# Substitutions in a minibinder against a Geoglobus MoaD family protein

An isoleucine following a pair of prolines near the C terminus was the landmark of the site examined on the target, a MoaD family protein from Geoglobus. The site also spanned several strands, their neighboring loops and a short helical stretch. All structures and binding effects described here were computed, not measured in a laboratory.

Target sequence: MVVIELFATLRERYGKRAEVDARTLEEAVRKACEVFGEEFYREVYEEDGTLRDDRIILINGRNVKDMEKIPELREGDRIAIFPPIAGG

Starting binder, 86 residues: PPSSVSPEEIEILFELFRKLSPEALQQILELYLQVAEGDDPKSFKRALINYGFSPRQADEVIKILKGMSEEEVREFFAEAKRRVSQ

A model of the two together, with the target as the first chain:
Amino acid sequence: MVVIELFATLRERYGKRAEVDARTLEEAVRKACEVFGEEFYREVYEEDGTLRDDRIILINGRNVKDMEKIPELREGDRIAIFPPIAGG
Amino acid sequence: PPSSVSPEEIEILFELFRKLSPEALQQILELYLQVAEGDDPKSFKRALINYGFSPRQADEVIKILKGMSEEEVREFFAEAKRRVSQ
């Protein structure tokens, strides 16, 4: 099982967490929509299927932007998703 | 265990964070704790810059926070939220 945790305004709108059985980030997000609602998918992905670049998405505390490849998920992996950080 | 961070460094942090809302402070705390698990300071630095810190200020914040235990970091942010809420 993989845990997806939402923070800040995402937590308020969709919920705190979901546990899903998934091998990839996209699969995890799709299955999490069963918990958070179908609208949640577009908080993470653009219409063309690419990751939105204004979110902070961490896998086990590491930002996916800093990875050459997003790894396959393992049992017990944790995904943290934050909304865009507002300037001053 | 004794902190490796001086009282003067703590006050620098309070001054740097003085204009942030309690909600922003809570988000920064949660992000810091998540990235500390992955030992990936790049994401935290980018977030601080997005909150209006200069790169130099962000480096100083990270240096000071890394000298603190998780409990000390949580206590710092709790006090910072109290100060900005007054």

The starting binder could not be placed on the target with confidence. Every substitution was made in the binder, and each variant was built from and compared with the reference, the best design up to that point.

## 1. p.Val35Ala/p.Glu37His

Both residues lay in binder helix 2 and had no reliable contacts. The variant was predicted to lose affinity and was discarded. It too lacked a dependable pose, so no structural reason could be given.

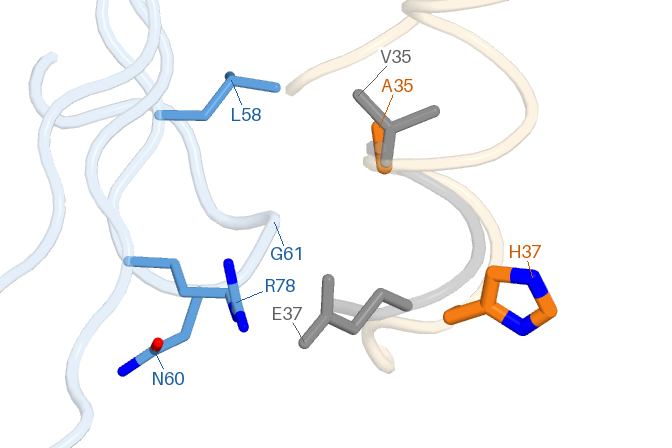
Close-up of p.Val35Ala/p.Glu37His with target Leu58, Asn60, Gly61 and Arg78, showing old side chains in gray, new ones in orange and target residues in blue. Dashes in these pictures mark polar contacts in a single prediction; some don't hold up in repeat predictions, and the text doesn't count them.

## 2. p.Glu30Ile/p.Val35His

An acid and a small hydrophobic residue in helix 2, neither with established partners, were replaced. The computed effect on binding was unfavorable, and the starting design remained the reference. The binder's placement stayed too uncertain to explain the result.

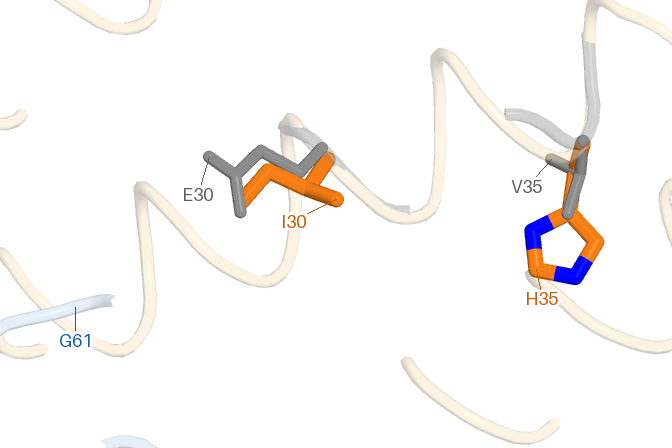
Close-up of p.Glu30Ile/p.Val35His with target Gly61, the old binder superposed on the new pose.

## 3. p.Gln27Asn/p.Glu30Leu

This variant shortened one helix 2 side chain and removed the charge of another, both without known contacts. The predicted consequence was weakened binding, and the pair was dropped. Again, no trustworthy pose emerged to interpret.

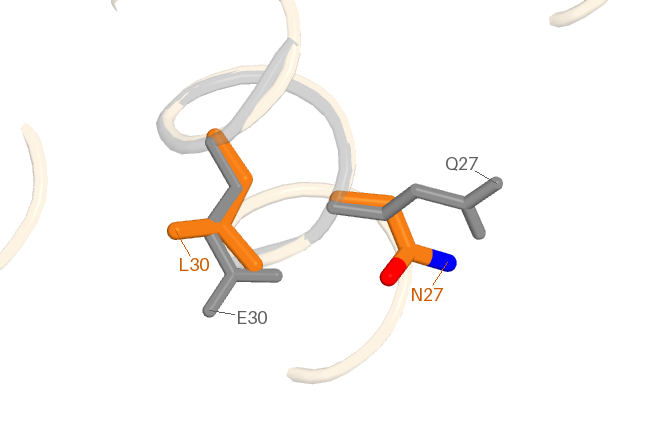
Close-up of p.Gln27Asn/p.Glu30Leu, the old binder superposed on the new pose, with no target residue near enough to draw.

## 4. p.Asn50Lys

Binder Asn50, in helix 3, had no assignable contacts. The lysine variant was modelled as a tighter binder and became the reference. A pose could now be interpreted, with Lys50 resting against target Ile85. The hydrocarbon portion of lysine may have covered this hydrophobic residue better than the short, polar asparagine could.

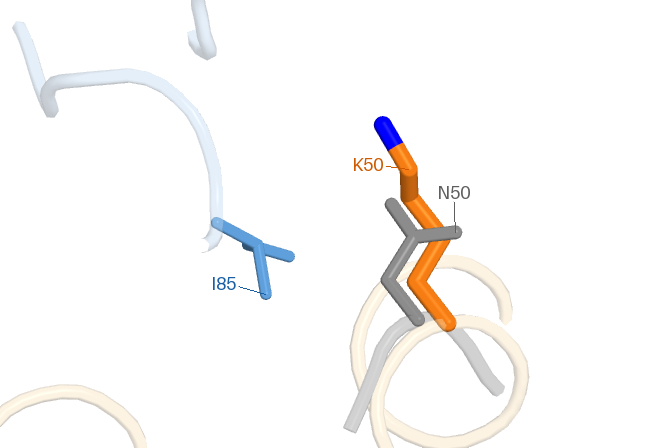
Close-up of p.Asn50Lys with target Ile85.

## 5. p.Ser54Thr

Ser54 sat in a binder loop without persistent target contact. With threonine there, predicted affinity was essentially neither gained nor lost, and serine was retained. Thr54 also stayed clear of the target, so its extra methyl group presumably had nothing to engage.

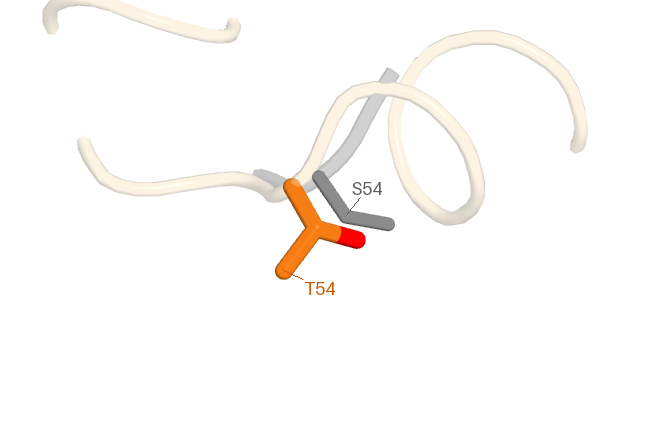
Close-up of p.Ser54Thr, with no target residue near enough to draw.

## 6. p.Lys42Arg

Binder Lys42, in helix 3, only grazed target Asp66. The arginine variant gained predicted affinity and was carried forward. Arg42 packed against Asp66, although it also approached the like-charged target Arg62, and binder Val35 lost its packing on target Leu58. Arginine's longer reach and broad cationic tip probably suited the aspartate well enough to offset these costs.

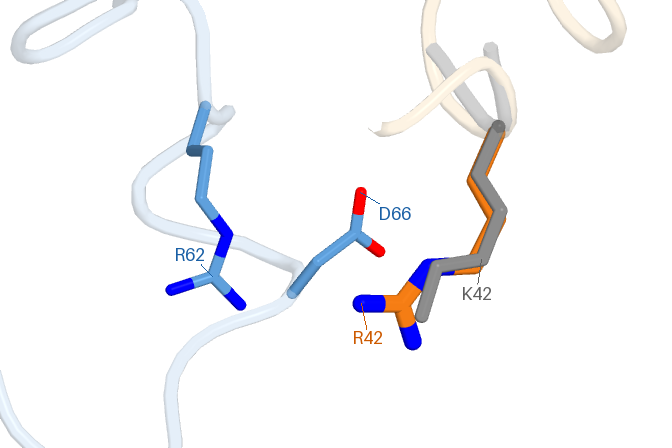
Close-up of p.Lys42Arg with target Arg62 and Asp66.

## 7. p.Arg42Glu

This substitution reversed the charge of the binder residue lying against target Asp66 and near Arg62. Its modelled effect was unfavorable, so arginine stayed. Glu42 held no lasting contact, and binder Asp40 lost its salt bridge to target Arg62. Binder Gln34 and Val35 gained packing on target Leu58, and Asp40 hydrogen-bonded to the backbone of target Asn63, but these apparently did not compensate. Repulsion from Asp66 was a plausible cause.

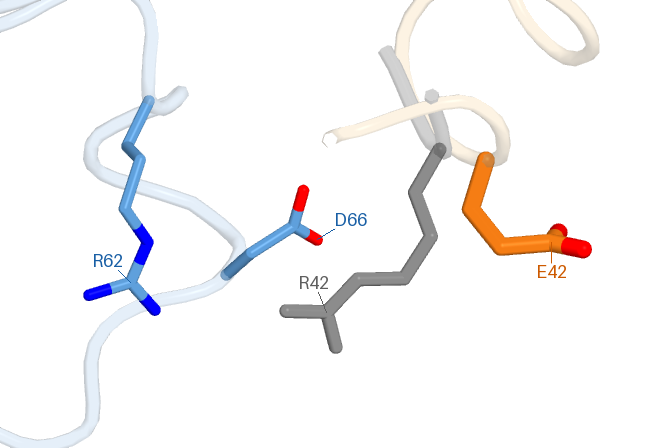
Close-up of p.Arg42Glu with target Arg62 and Asp66.

## 8. p.Val35Ala/p.Asp40Gln

Binder Val35 brushed target Leu58 and Gly61, while Asp40, in the following loop, formed a salt bridge with target Arg62 near the like-charged Asp66. The computed consequence was greatly weakened binding, and neither change was kept. The pose became unreliable. Removing the charge that paired with Arg62 was a likely factor, though the smaller alanine may have contributed.

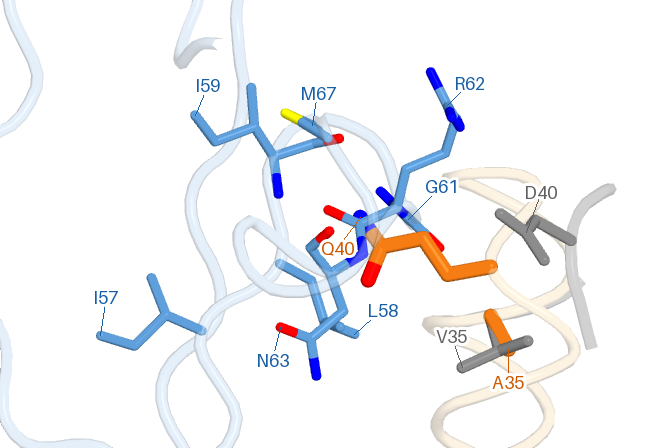
Close-up of p.Val35Ala/p.Asp40Gln superposed on the earlier pose, with target residues including Leu58, Gly61, Arg62 and Asn63.

## 9. p.Glu37Tyr/p.Ala47Leu

Binder Glu37 lay against target Asn60 and formed a salt bridge with Arg78; Ala47, in helix 3, skimmed target Ile85. The variant was predicted to bind much more loosely than the reference and was rejected. It had no well-defined pose. Tyrosine could not supply a negative charge for Arg78, and leucine may have crowded the interface, but these effects were not separated.

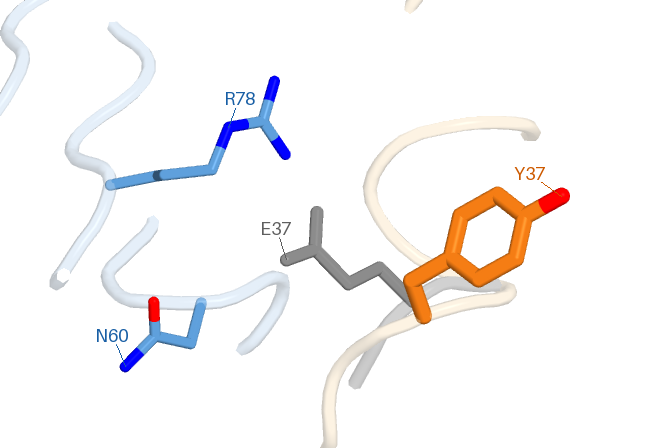
Close-up of p.Glu37Tyr superposed on the earlier pose, with target Asn60 and Arg78.

## 10. p.Arg42Asn

A short, neutral amide replaced the binder arginine beside target Asp66 and Arg62. As a result, much predicted affinity was lost, and the reference stood. The binder could no longer be positioned reliably. Since asparagine fared worse than even glutamate, side-chain length probably mattered here alongside charge.

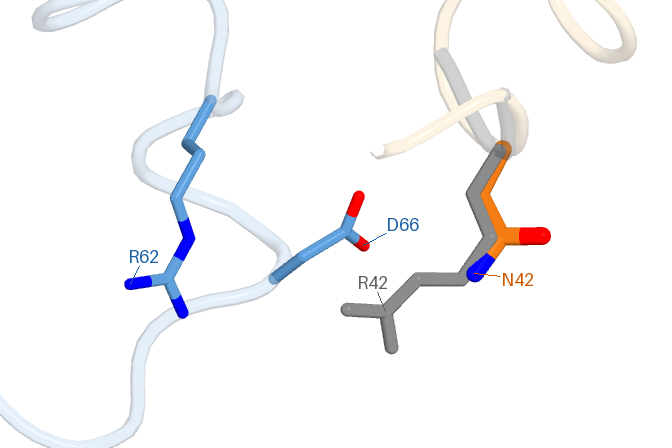
Close-up of p.Arg42Asn with target Arg62 and Asp66.

## 11. p.Glu30Ile/p.Glu37Trp

Binder Glu30 packed against target Phe7 and Phe82 and formed a salt bridge with Arg11, while Glu37 contacted target Asn60 and paired with Arg78. The variant lost a great deal of modelled affinity and was set aside. No credible pose remained. Removing both acidic partners of the target arginines may have been responsible, as may the bulk of tryptophan.

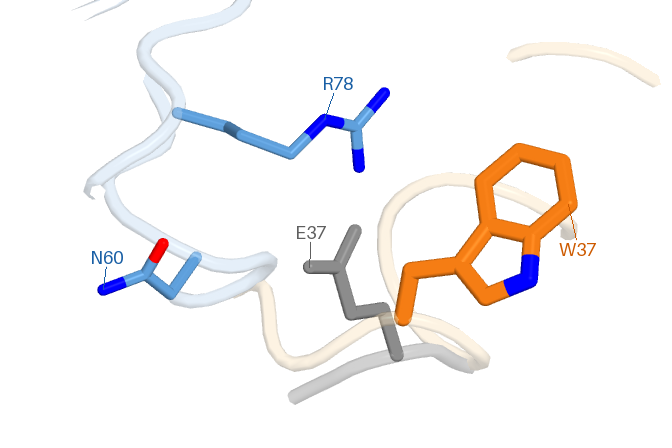
Close-up of p.Glu37Trp superposed on the earlier pose, with target Asn60 and Arg78.

## 12. p.Gln27Arg/p.Asp40Asn

Binder Gln27 lightly touched target Ala8, Phe82, Pro83 and Ile85, and Asp40 paired with target Arg62. The predicted effect was strongly unfavorable, leaving the reference unchanged. The pose was again indeterminate. Asparagine preserved the shape of aspartate without its charge, which suggested a role for the salt bridge, although placing arginine among nonpolar target residues could also have been costly.

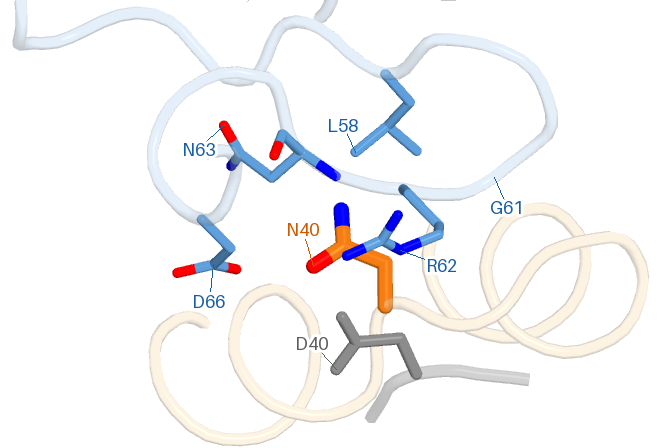
Close-up of p.Asp40Asn superposed on the earlier pose, with target Leu58, Gly61, Arg62, Asn63 and Asp66.

## 13. p.Glu30Asp/p.Gln34Ile

In helix 2, Glu30 contacted target Phe7, Phe82 and Arg11, and Gln34 lay on target Phe7, Ala80 and Phe82. The modelled consequence was strengthened binding, and both substitutions entered the reference. Asp30 stayed against both phenylalanines but lost the Arg11 salt bridge. Ile34 packed on target Phe7, Leu58 and Ala80, and binder Leu31 also reached Leu58. A branched hydrocarbon probably suited these nonpolar strand residues better than an amide, though neither change was tested alone.

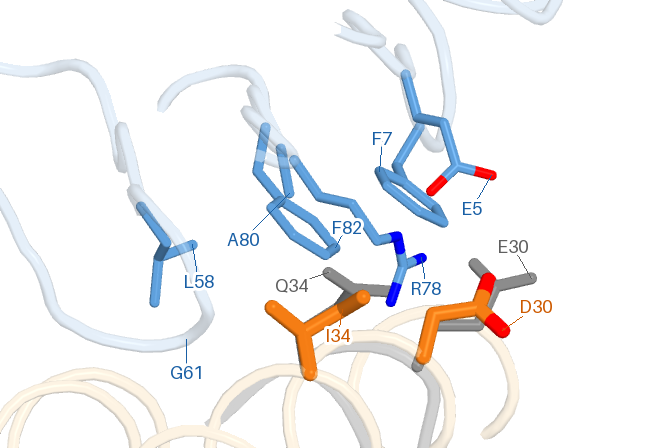
Close-up of p.Glu30Asp/p.Gln34Ile with target residues including Phe7, Leu58, Ala80 and Phe82.

## 14. p.Val61Ala/p.Lys81Met

Binder Val61, in helix 4, and Lys81, in helix 5, had no sustained contact with the target. The variant was computed to be a tighter binder and replaced the reference. Ala61 and Met81 likewise stayed off the interface, so the contacts did not explain the gain.

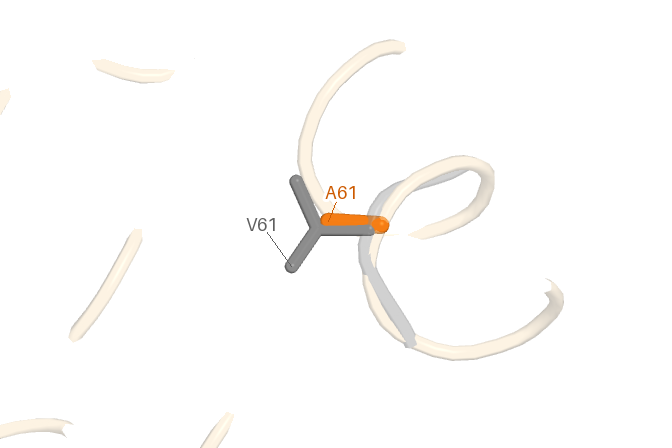
Close-up of p.Val61Ala, with no target residue near enough to draw.

## 15. p.Leu20Phe/p.Tyr51Asn

Leu20, in a binder loop, had no stable target contact, whereas Tyr51, in helix 3, rested on target Ile85. With these substitutions, predicted affinity was gained, and both were adopted. Phe20 remained off the interface, and Asn51 still touched Ile85. Binder Gln27 now packed on Ile85 and hydrogen-bonded to the backbone of target Pro83 and Pro84, while binder Leu31 and Lys50 lost their packing on Leu58 and Ile85, respectively. Removing the tyrosine ring may have let this target loop settle against Gln27, although Phe20 could have acted indirectly.

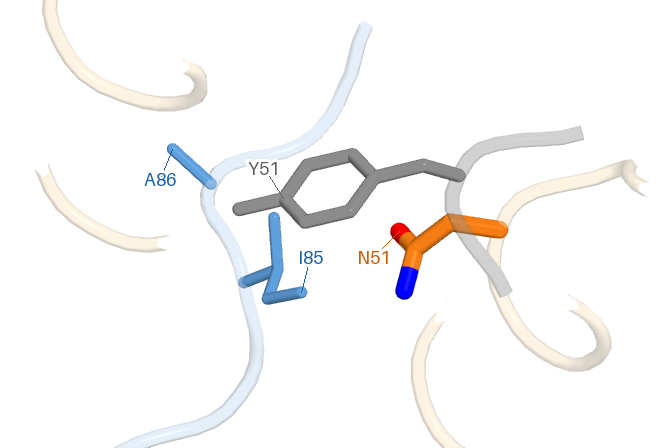
Close-up of p.Tyr51Asn with target Ile85 and Ala86.

## 16. p.Ile28Leu/p.Arg42Ser

Binder Ile28, in helix 2, packed on target Ile85, and Arg42 lay against target Asp66 near Arg62. The variant lost much of its predicted affinity and was not kept. Leu28 preserved the Ile85 contact and Ser42 hydrogen-bonded to Asp66, but binder Asp40 lost its salt bridge to Arg62 and Ser43 its packing on target Asn63. The pattern fitted a need for a long side chain at position 42, without excluding a cost from leucine.

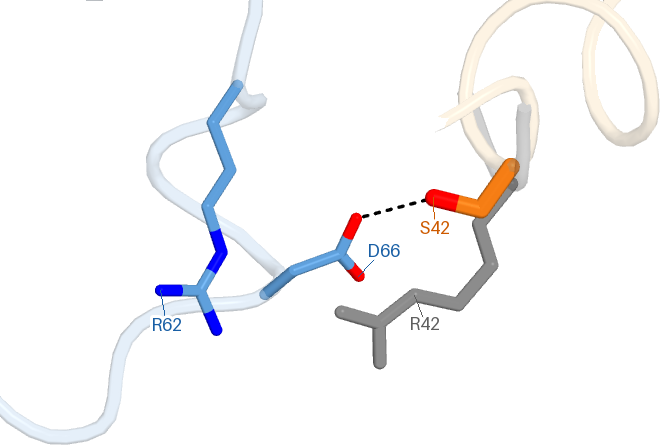
Close-up of p.Arg42Ser with target Arg62 and Asp66.

## 17. p.Ile34Val/p.Ser43His

In the current reference, Ile34 covered target Phe7, Leu58, Ala80 and Phe82, while Ser43, in helix 3, packed against and hydrogen-bonded to target Asn63. The computed effect was strongly unfavorable, and both changes were discarded. Val34 kept the same partners. His43 retained the Asn63 interactions and reached target Ile56, which binder Leu31 no longer contacted. Histidine may have displaced Leu31, or valine filled the patch less well, but the contacts hardly accounted for so large a loss.

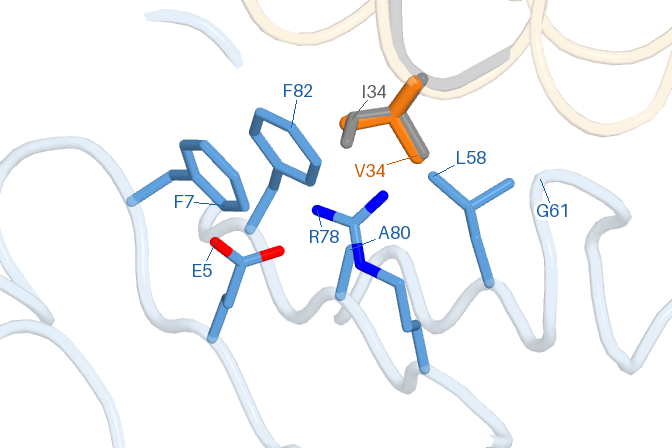
Close-up of p.Ile34Val with target residues including Phe7, Leu58, Ala80 and Phe82.

## 18. p.Gly38Asn/p.Arg46Trp

Binder Gly38, in helix 2, made glancing contact with target Asn60, Gly61 and Arg62, and Arg46, in helix 3, formed a salt bridge with target Asp66. The predicted consequence was greatly weakened binding, so the reference was retained. Asn38 packed on target Gly61 and Trp46 on target Ile56, but the Asp66 salt bridge was gone. Binder Glu37 also lost its pairing with Arg78, Ile34 its contact with Ala80, and Gln27 its hydrogen bond to Pro84, while gaining packing on Pro83. Added bulk at either position may have shifted the binder.

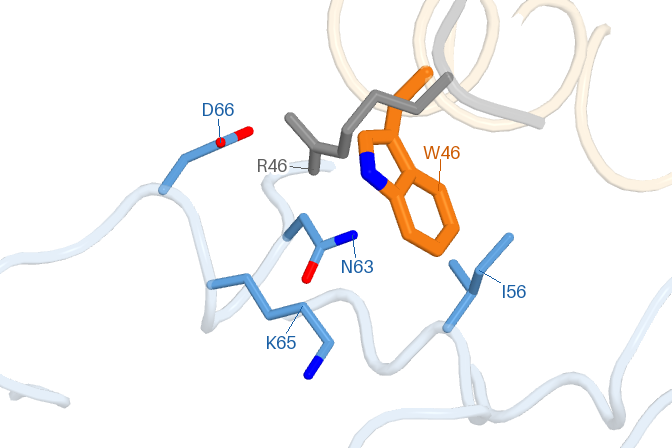
Close-up of p.Arg46Trp with target Ile56, Asn63, Lys65 and Asp66.

## What the predictions favored

The best design was variant 15, carrying p.Leu20Phe/p.Glu30Asp/p.Gln34Ile/p.Lys42Arg/p.Asn50Lys/p.Tyr51Asn/p.Val61Ala/p.Lys81Met. It had a confidently modelled interface and was predicted to bind far better than the starting design.

Final binder: PPSSVSPEEIEILFELFRKFSPEALQQILDLYLIVAEGDDPRSFKRALIKNGFSPRQADEAIKILKGMSEEEVREFFAEAMRRVSQ

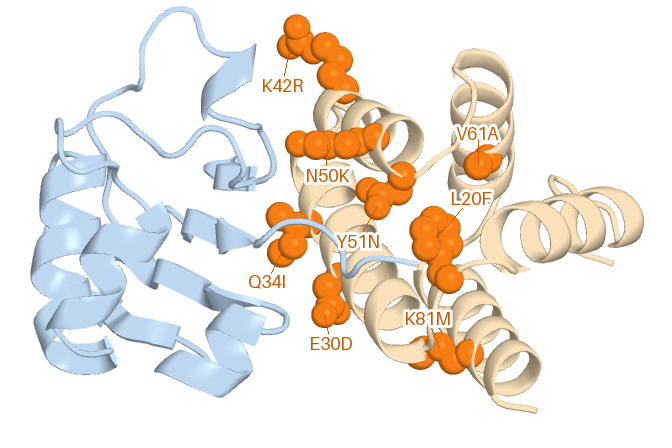
The whole final complex, with the target in pale blue, the binder in pale orange and side chains that differ from the start as orange spheres.

The predictions favored hydrophobic side chains at binder positions 31, 34 and 35 over the patch formed by target Phe7, Ile56, Leu58, Ala80 and Phe82, with Asp30 alongside the phenylalanines. At the target's C-terminal loop, binder Gln27 supplied an amide for hydrogen bonds to the backbone of Pro83, Pro84 and Ala86, while Ile28 and the compact Asn51 flanked target Ile85.

Around this core, the models favored complementary charges: binder Glu37 for target Arg78, Asp40 for target Arg62, and long, cationic Arg42 and Arg46 for target Asp66. A small polar Ser43 suited target Asn63. The clearest changes to avoid were shortening Arg42 or reversing its charge. Neutralizing position 37, 40 or 46 and enlarging position 38 or 43 also appeared unfavorable, although each was tested only together with another substitution.